The starting design is a 64-residue minibinder directed against a DUF6900 domain-containing protein from Planctomycetota. All structures and effects on binding described here are computational predictions, not measurements.

Target sequence: MMSIDKNLITHFDYAEEAEAAQRAGAWPQAAALWRRAADVLRASARQSPETFDLYAKYQAAGEACDAKHRVERIVEDIAKTRLDIPTLRTRKSDRLDFHELSVWILKEALLAAYEAGRDEAH

Starting binder sequence: MDEEELKKLTKPQRTRLKLLIMFLEDAKEMLENGEGDPEEVKEDIEYFEKAIKEFKAEHLGMAA

The two are predicted to dock like this:
């Protein structure tokens, strides 16, 4: 009996790649990989209770990645529209990465982010 | 289930019910197609039918 490698890419492999994408902050890519892991798992021949539990965990992981992406988009938008900061990513330059802000506009941006986070929870 | 009953469930509860139903339909399709061990597939069908019934009783007050 030969051990076959027809399944060179398993649901475990996709989940591992999803975790790597998460560590890199590539949230949309991670979400897609979690969903691919779930799809591969569901294609197994048996729809057992154990398969269901893992499937649900993979789907939830994908949804969490989407939520992270939405939060990043919201925070970037607040920085652009309220603080005139074009990006929150470092551009490896003090001139480009340091910004002078009044406490007034900073408070406004922080309150906007807080309200956005509260709305997301619903 | 109708839309009014679904409104009684939270988003996670609606998602879980949808997944339970999906797995039940998958198992029924496997049995119809003769896939896998029929005794094991029938056990899976019974499991998911029971899980759905219990879920509805717990969260919707149906057929307790």
């Amino acid at each position: 009996m030969m051990s076959i490698d027809k399944n060179l890419i398993t649901h475990f492999d996709y989940a591992e790649e999803a975790e790597a994408a998460q560590r890199a902050g590539a949230w949309p890519q991670a979400a897609a990989l979690w969903r691919r892991a779930a799809d591969v798992l569901r294609a197994s021949a048996r729809q057992s209770p154990e398969t269901f539990d893992l499937y649900a965990k993979y789907q939830a992981a994908g949804e969490a990645c989407d939520a992270k992406h939405r939060v990043e988009r919201i925070v970037e938008d607040i920085a652009k529209t309220r603080l005139d900061i074009p990006t929150l990513r470092t551009r490896k330059s003090d001139r480009l990465d340091f910004h002078e802000l009044s406490v007034w506009i900073l408070k406004e941006a922080l309150l906007a982010a807080y309200e956005a986070g509260r709305d997301e929870a619903h | 289930m109708d839309e009014e009953e679904l409104k009684k469930l939270t988003k996670p509860q609606r998602t879980r019910l949808k997944l339970l139903i999906m797995f039940l339909e998958d198992a029924k399709e496997m049995l119809e197609n003769g896939e896998g061990d029929p005794e094991e597939v029938k056990e899976d069908i019974e499991y998911f039918e029971k899980a759905i019934k219990e879920f509805k009783a717990e969260h919707l007050g149906m057929a307790a």

The binder rests its second and third helices on a largely helical part of the target. From helix 2, Arg16, Leu19, Leu20, Met22 and Phe23 gather around the target's Phe52 and Tyr55, while Asp26 forms a salt bridge with target Arg42. From helix 3, Glu40 and Asp44 pair with target Arg46, Tyr47 lies against target Pro49, and Phe48 meets target Ser48 and Phe52. All mutations are in the binder, and each variant is built on and compared with the best design so far.

## Variant 1

Mutations p.Met30Tyr and p.Tyr47Ile replace a methionine that grazes target Gln47 and the tyrosine on target Pro49. Together they make for a much worse predicted binder. No reliable pose emerges, so the cause is uncertain, although losing an aromatic ring against proline could contribute.

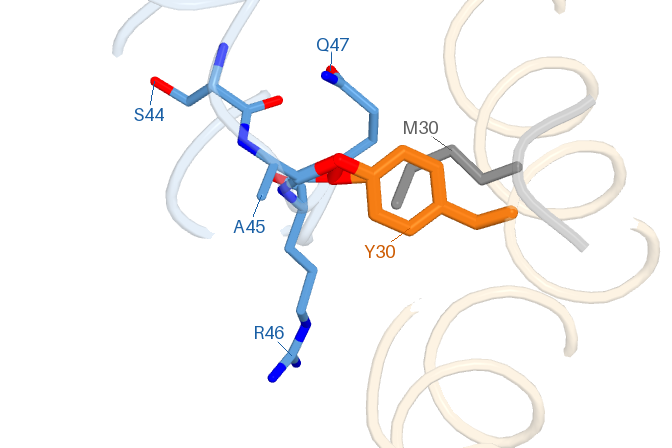
Mutation p.Met30Tyr beside target Arg46 and Gln47, with the old side chain gray, the new one orange and target residues blue. Dashes in these pictures mark polar contacts in a single prediction; the discussion ignores those that don't recur across predictions.

## Variant 2

Here p.Lys11Phe alters a residue with no stable target contact, and p.Leu19Phe one that touches target Phe52, Tyr55 and Ala56. The pair is predicted to leave the binder weaker. Its placement is uncertain; a rigid ring at position 19 may crowd the target helix.

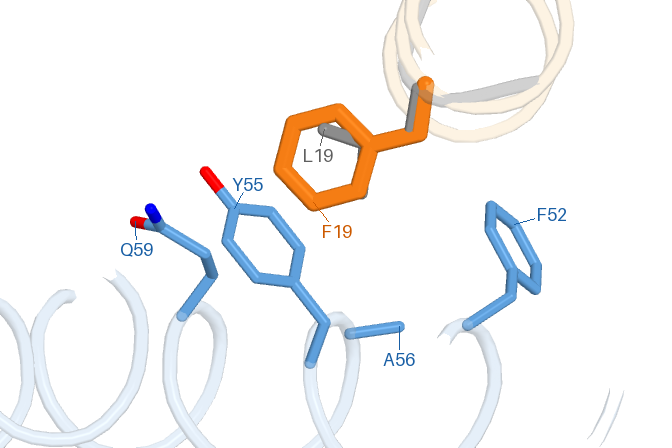
Mutation p.Leu19Phe, overlaid on the earlier design's pose, with target Phe52, Tyr55, Ala56 and Gln59.

## Variant 3

Mutation p.Leu20Trp enlarges a side chain resting on target Phe52, while p.Asp26Gln neutralizes one that pairs with target Arg42 and touches Gln47. Predicted binding trails far behind that of the starting design, with no convincing pose. Excess bulk and the missing charge are both plausible causes.

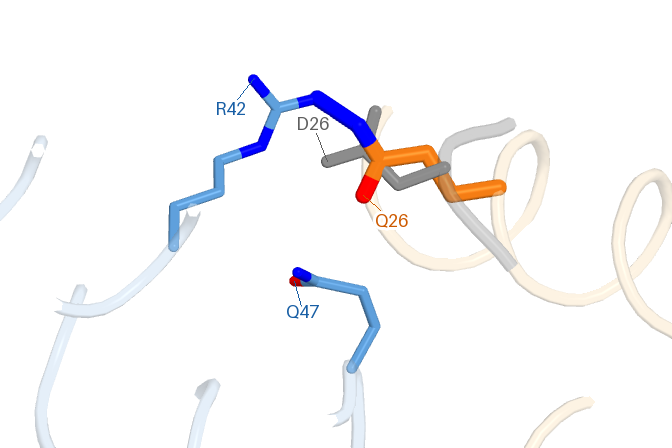
Mutation p.Asp26Gln with target Arg42 and Gln47.

## Variant 4

This variant combines p.Leu20Trp, next to target Phe52, with p.Met22Ile, at a contact with target Arg42 and Tyr55, and p.Glu40Gln, at a salt bridge to target Arg46. The modelled complex shows severely impaired binding and no dependable arrangement. Tryptophan at position 20 is again suspect, but once more it coincides with the removal of an acid.

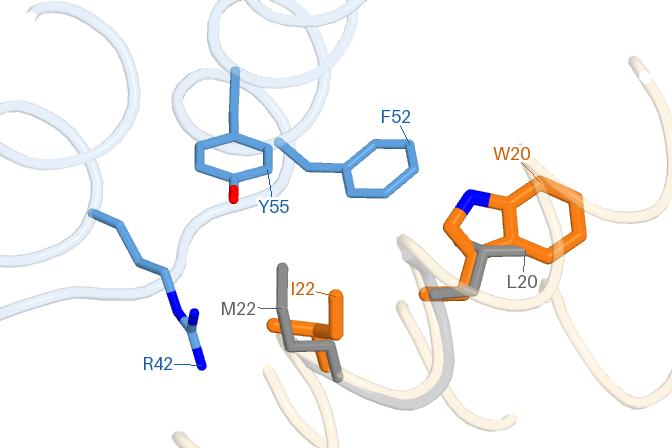
Mutations p.Met22Ile and p.Leu20Trp, overlaid on the earlier design's pose, with target Arg42, Phe52 and Tyr55.

## Variant 5

Mutations p.Lys11Ala and p.Met30Ala shorten a lysine without a steady partner and the methionine that brushes target Gln47. The model suggests that they leave affinity far higher than before, and both are carried forward. Neither alanine holds a stable target contact, so contacts do not explain the gain. Alanine may stabilize helix 2 or reduce obstruction at the interface's edges.

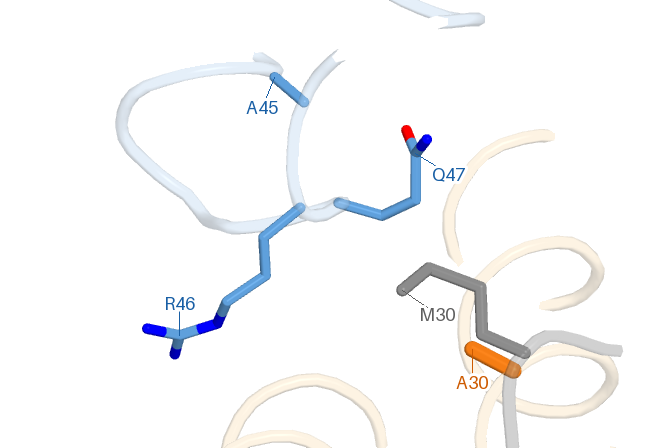
Mutation p.Met30Ala near target Ala45, Arg46 and Gln47.

## Variant 6

Mutation p.Phe23Trp enlarges the ring lying against target Gln47, Thr51, Phe52 and Tyr55, and p.Asp26Thr replaces the acid paired with target Arg42. The predicted effect on binding is unfavorable. Trp23 keeps the same neighbors, and Thr26 hydrogen-bonds to Arg42. Binder Thr15 gains a hydrogen bond to target Glu63, and binder Arg16 a salt bridge to target Asp53. These additions apparently cannot offset the lost charge pair, the larger ring, or both.

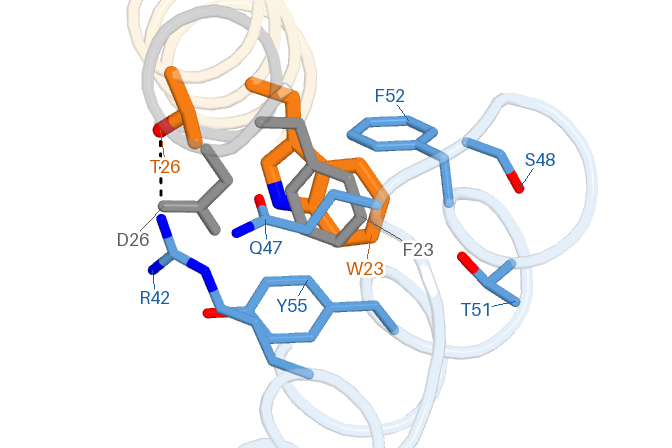
Mutations p.Phe23Trp and p.Asp26Thr with target Arg42, Gln47, Thr51, Phe52 and Tyr55.

## Variant 7

Mutation p.Leu19Gly removes the side chain touching target Phe52, Tyr55 and Ala56, while p.Asp44Asn neutralizes a partner of target Arg46. They make for a better predicted binder, and both are kept. Gly19 only skims Phe52 and Tyr55, and Asn44 hydrogen-bonds to the backbone of target Gln47. Binder Thr15 now packs against target Gln59 and hydrogen-bonds to Glu63, and binder Phe23 reaches target Arg42. Removing the leucine may let helix 2 settle closer, though either mutation could be responsible.

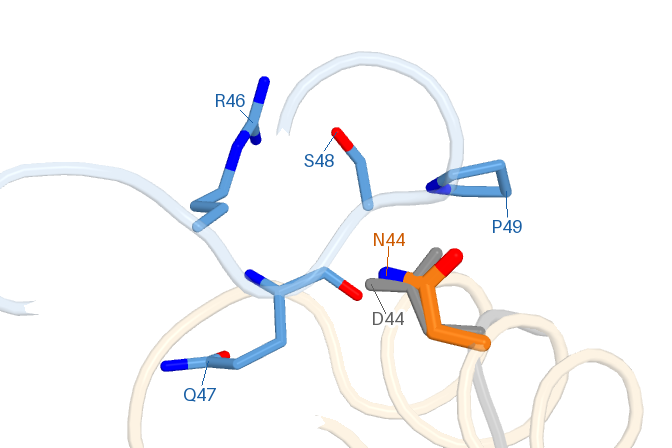
Mutation p.Asp44Asn beside target Arg46, Gln47, Ser48 and Pro49.

## Variant 8

Mutation p.Pro12Lys replaces a proline just touching target Glu63, and p.Phe23Met the ring contacting target Arg42, Gln47, Thr51, Phe52 and Tyr55. The binder is predicted to be left much weaker, and cannot be placed reliably. Flexible methionine may be a poor substitute for a flat ring, although the proline change could also matter.

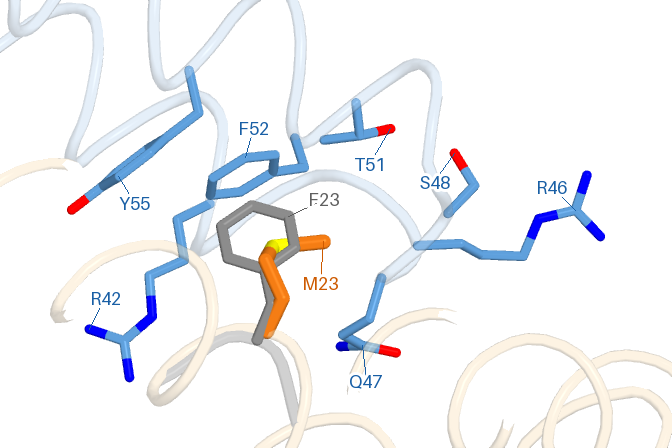
Mutation p.Phe23Met, overlaid on the earlier design's pose, with target Arg42, Gln47, Thr51, Phe52 and Tyr55.

## Variant 9

Here p.Ala11Gly trims an alanine that now grazes target Glu63, and p.Tyr47Leu replaces the ring on target Pro49. Computed binding trails that of the best design so far. Gly11 still brushes Glu63, but Leu47 scarcely reaches Pro49. The loss probably reflects poorer proline packing, glycine's tendency to loosen helices, or both.

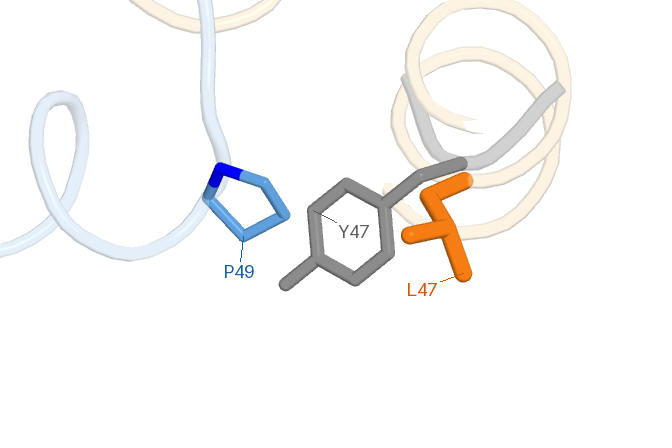
Mutation p.Tyr47Leu with target Pro49.

## Variant 10

Mutation p.Glu5Asp alters a helix 1 residue without a steady target contact, p.Met22Ile the methionine on target Arg42 and Tyr55, and p.Asn44Met the asparagine bonded to the target's Gln47 backbone. The complex shows improved predicted binding, and all three are carried forward.

Asp5 has no stable contact either, Ile22 retains only Arg42, and Met44 lies against target Ser48 and Pro49. Binder Ala11 settles on target Glu63, while Thr15 loses its hydrogen bond there and Phe23 loses target Arg42 and Gln47. Methionine's nonpolar packing on the loop may outweigh these losses, but its share is not isolated.

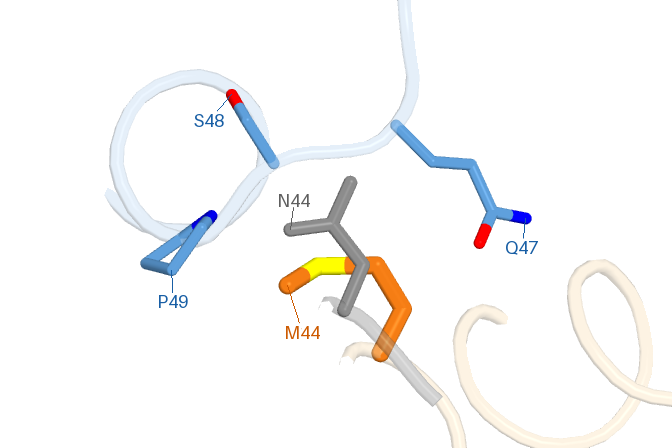
Mutation p.Asn44Met with target Gln47, Ser48 and Pro49.

## Variant 11

Mutations p.Pro12Leu and p.Arg16Leu replace residues that graze target Glu63 and rest on target Phe52, respectively. The model suggests lower affinity than before. Yet Leu12 packs against target Gln59 and Ala60, and Leu16 against target Phe52, Ala56 and Gln59. Binder Phe23 and Asp26 also regain contacts, while Ala11 leaves target Glu63. The broader packing does not account for the decline.

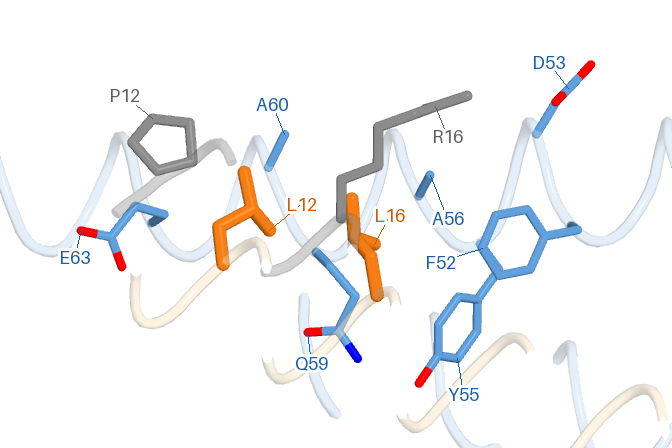
Mutations p.Arg16Leu and p.Pro12Leu with target Phe52, Ala56, Gln59, Ala60 and Glu63.

## Variant 12

Mutation p.Asp5Leu changes a residue with no steady partner, and p.Ile22Met restores methionine where isoleucine touches target Arg42. The computed effect on binding is unfavorable. Leu5 finds no partner and Met22 keeps Arg42. Binder Thr15 and Phe23 recover the contacts lost in variant 10, while Ala11 leaves target Glu63. Contacts offer no clear explanation; isoleucine may fit better, or an exposed leucine may be costly.

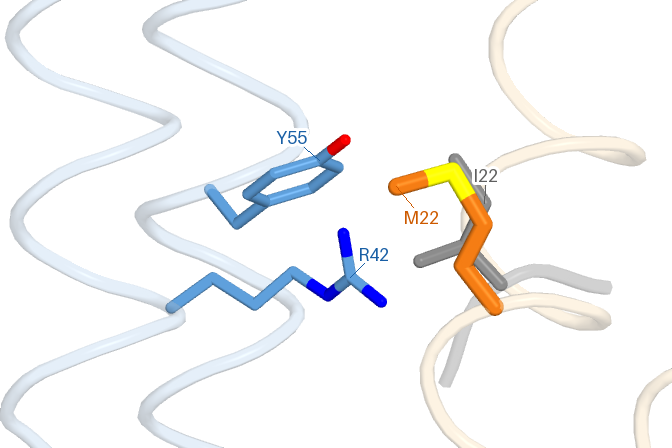
Mutation p.Ile22Met with target Arg42 and Tyr55.

## Variant 13

Mutation p.Arg16Lys swaps the basic residue on target Phe52, and p.Phe23Tyr adds a hydroxyl to the ring against target Thr51, Phe52 and Tyr55. They make for a far worse predicted binder with no trustworthy pose. The hydroxyl may be hard to bury, or lysine may cover Phe52 less well than arginine's flat head group does.

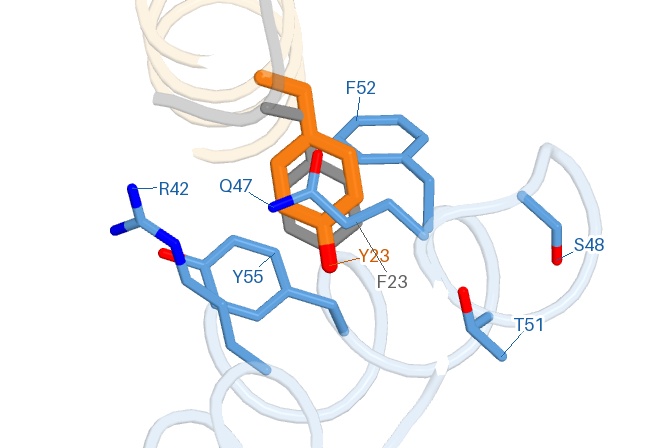
Mutation p.Phe23Tyr with target Thr51, Phe52 and Tyr55.

## Variant 14

Mutations p.Arg16His and p.Leu20Met both alter residues lying against target Phe52. They leave the predicted binding about equally good and are not retained. Both new side chains keep that contact, suggesting that a flat imidazole and a flexible nonpolar chain are adequate substitutes.

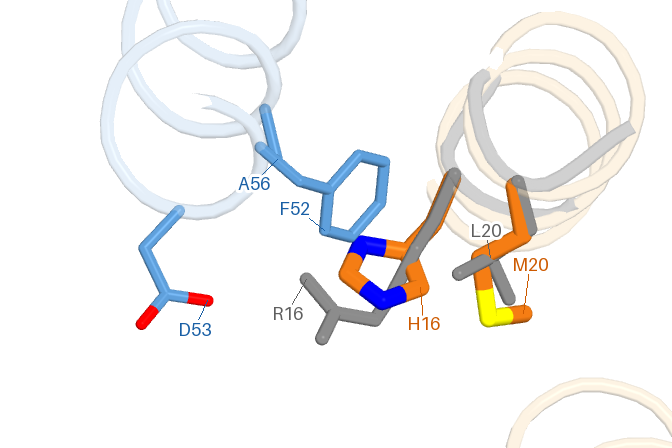
Mutations p.Arg16His and p.Leu20Met with target Phe52, Asp53 and Ala56.

## Variant 15

Here p.Arg16His, at the contact with target Phe52, accompanies p.Ala27Gly, which trims a residue brushing target Gln47. Predicted binding resembles that of the best design so far, which stays in place. His16 keeps Phe52, Gly27 has no steady contact, and binder Phe23 regains target Arg42. Position 16 thus seems not to need a full positive charge.

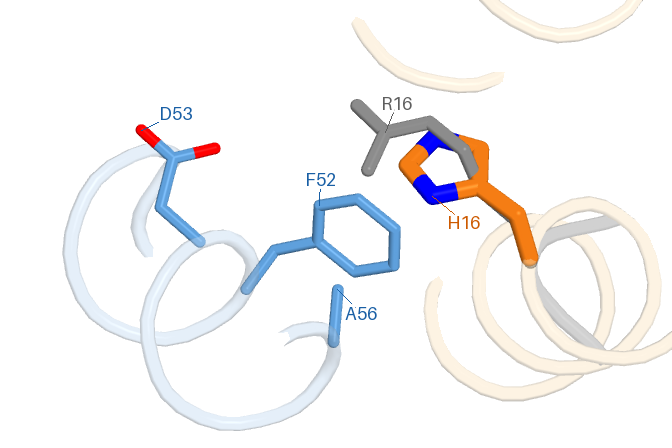
Mutation p.Arg16His with target Phe52, Asp53 and Ala56.

## Variant 16

Mutation p.Arg16Ile replaces the arginine on target Phe52, and p.Asp26Gln the acid paired with target Arg42. The modelled complex shows greatly impaired binding. Ile16 hardly reaches Phe52, and Gln26 touches target Arg42 and Gln47 without a salt bridge. Binder Phe23 regains those same two residues, while Ala11 leaves target Glu63. Lost charge pairing and thinner cover of Phe52 probably underlie the decline, singly or together.

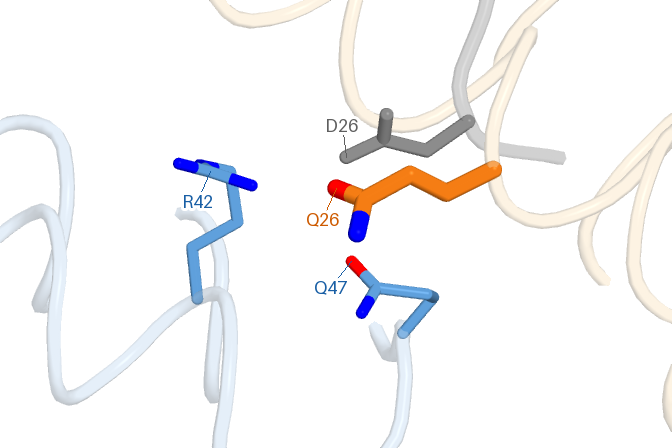
Mutation p.Asp26Gln with target Arg42 and Gln47.

## What the target wants from a binder

The best design overall is variant 10, which carries p.Glu5Asp, p.Lys11Ala, p.Leu19Gly, p.Met22Ile, p.Met30Ala and p.Asp44Met. Its interface is confidently modelled, and its predicted binding far exceeds that of the start.

Final binder sequence: MDEEDLKKLTAPQRTRLKGLIIFLEDAKEALENGEGDPEEVKEMIEYFEKAIKEFKAEHLGMAA

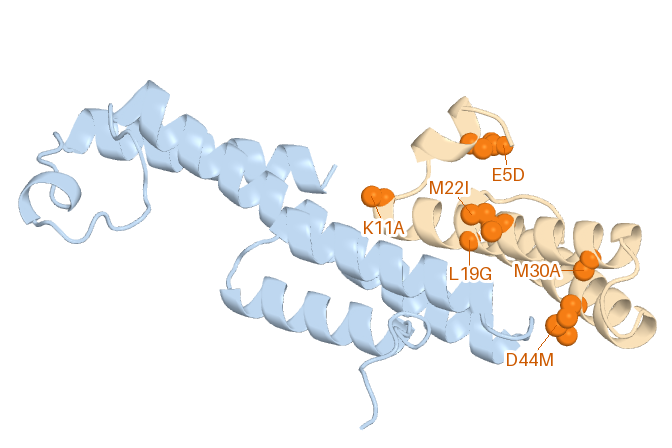
The final complex, with the target pale blue, the binder pale orange and side chains that differ from the start as orange spheres.

The predictions favor enclosing target Phe52 with binder Phe23 and Phe48, a medium-sized nonpolar residue at position 20, and arginine or histidine at 16. Phe23 also covers target Thr51 and Tyr55. They favor acidic Asp26 and Glu40 opposite target Arg42 and Arg46, with Ile22 also against Arg42, and binder Tyr47 and Met44 on target Pro49. Small residues appear to suit binder positions 11, 19 and 30, with Ala11 and Thr15 meeting target Glu63 and Gln59, respectively.

The predictions disfavor replacing Phe23, neutralizing Asp26, removing the ring of Tyr47, and placing bulky aromatics at positions 19, 20 or 30. Because every variant combines mutations, these preferences remain inferences about individual positions.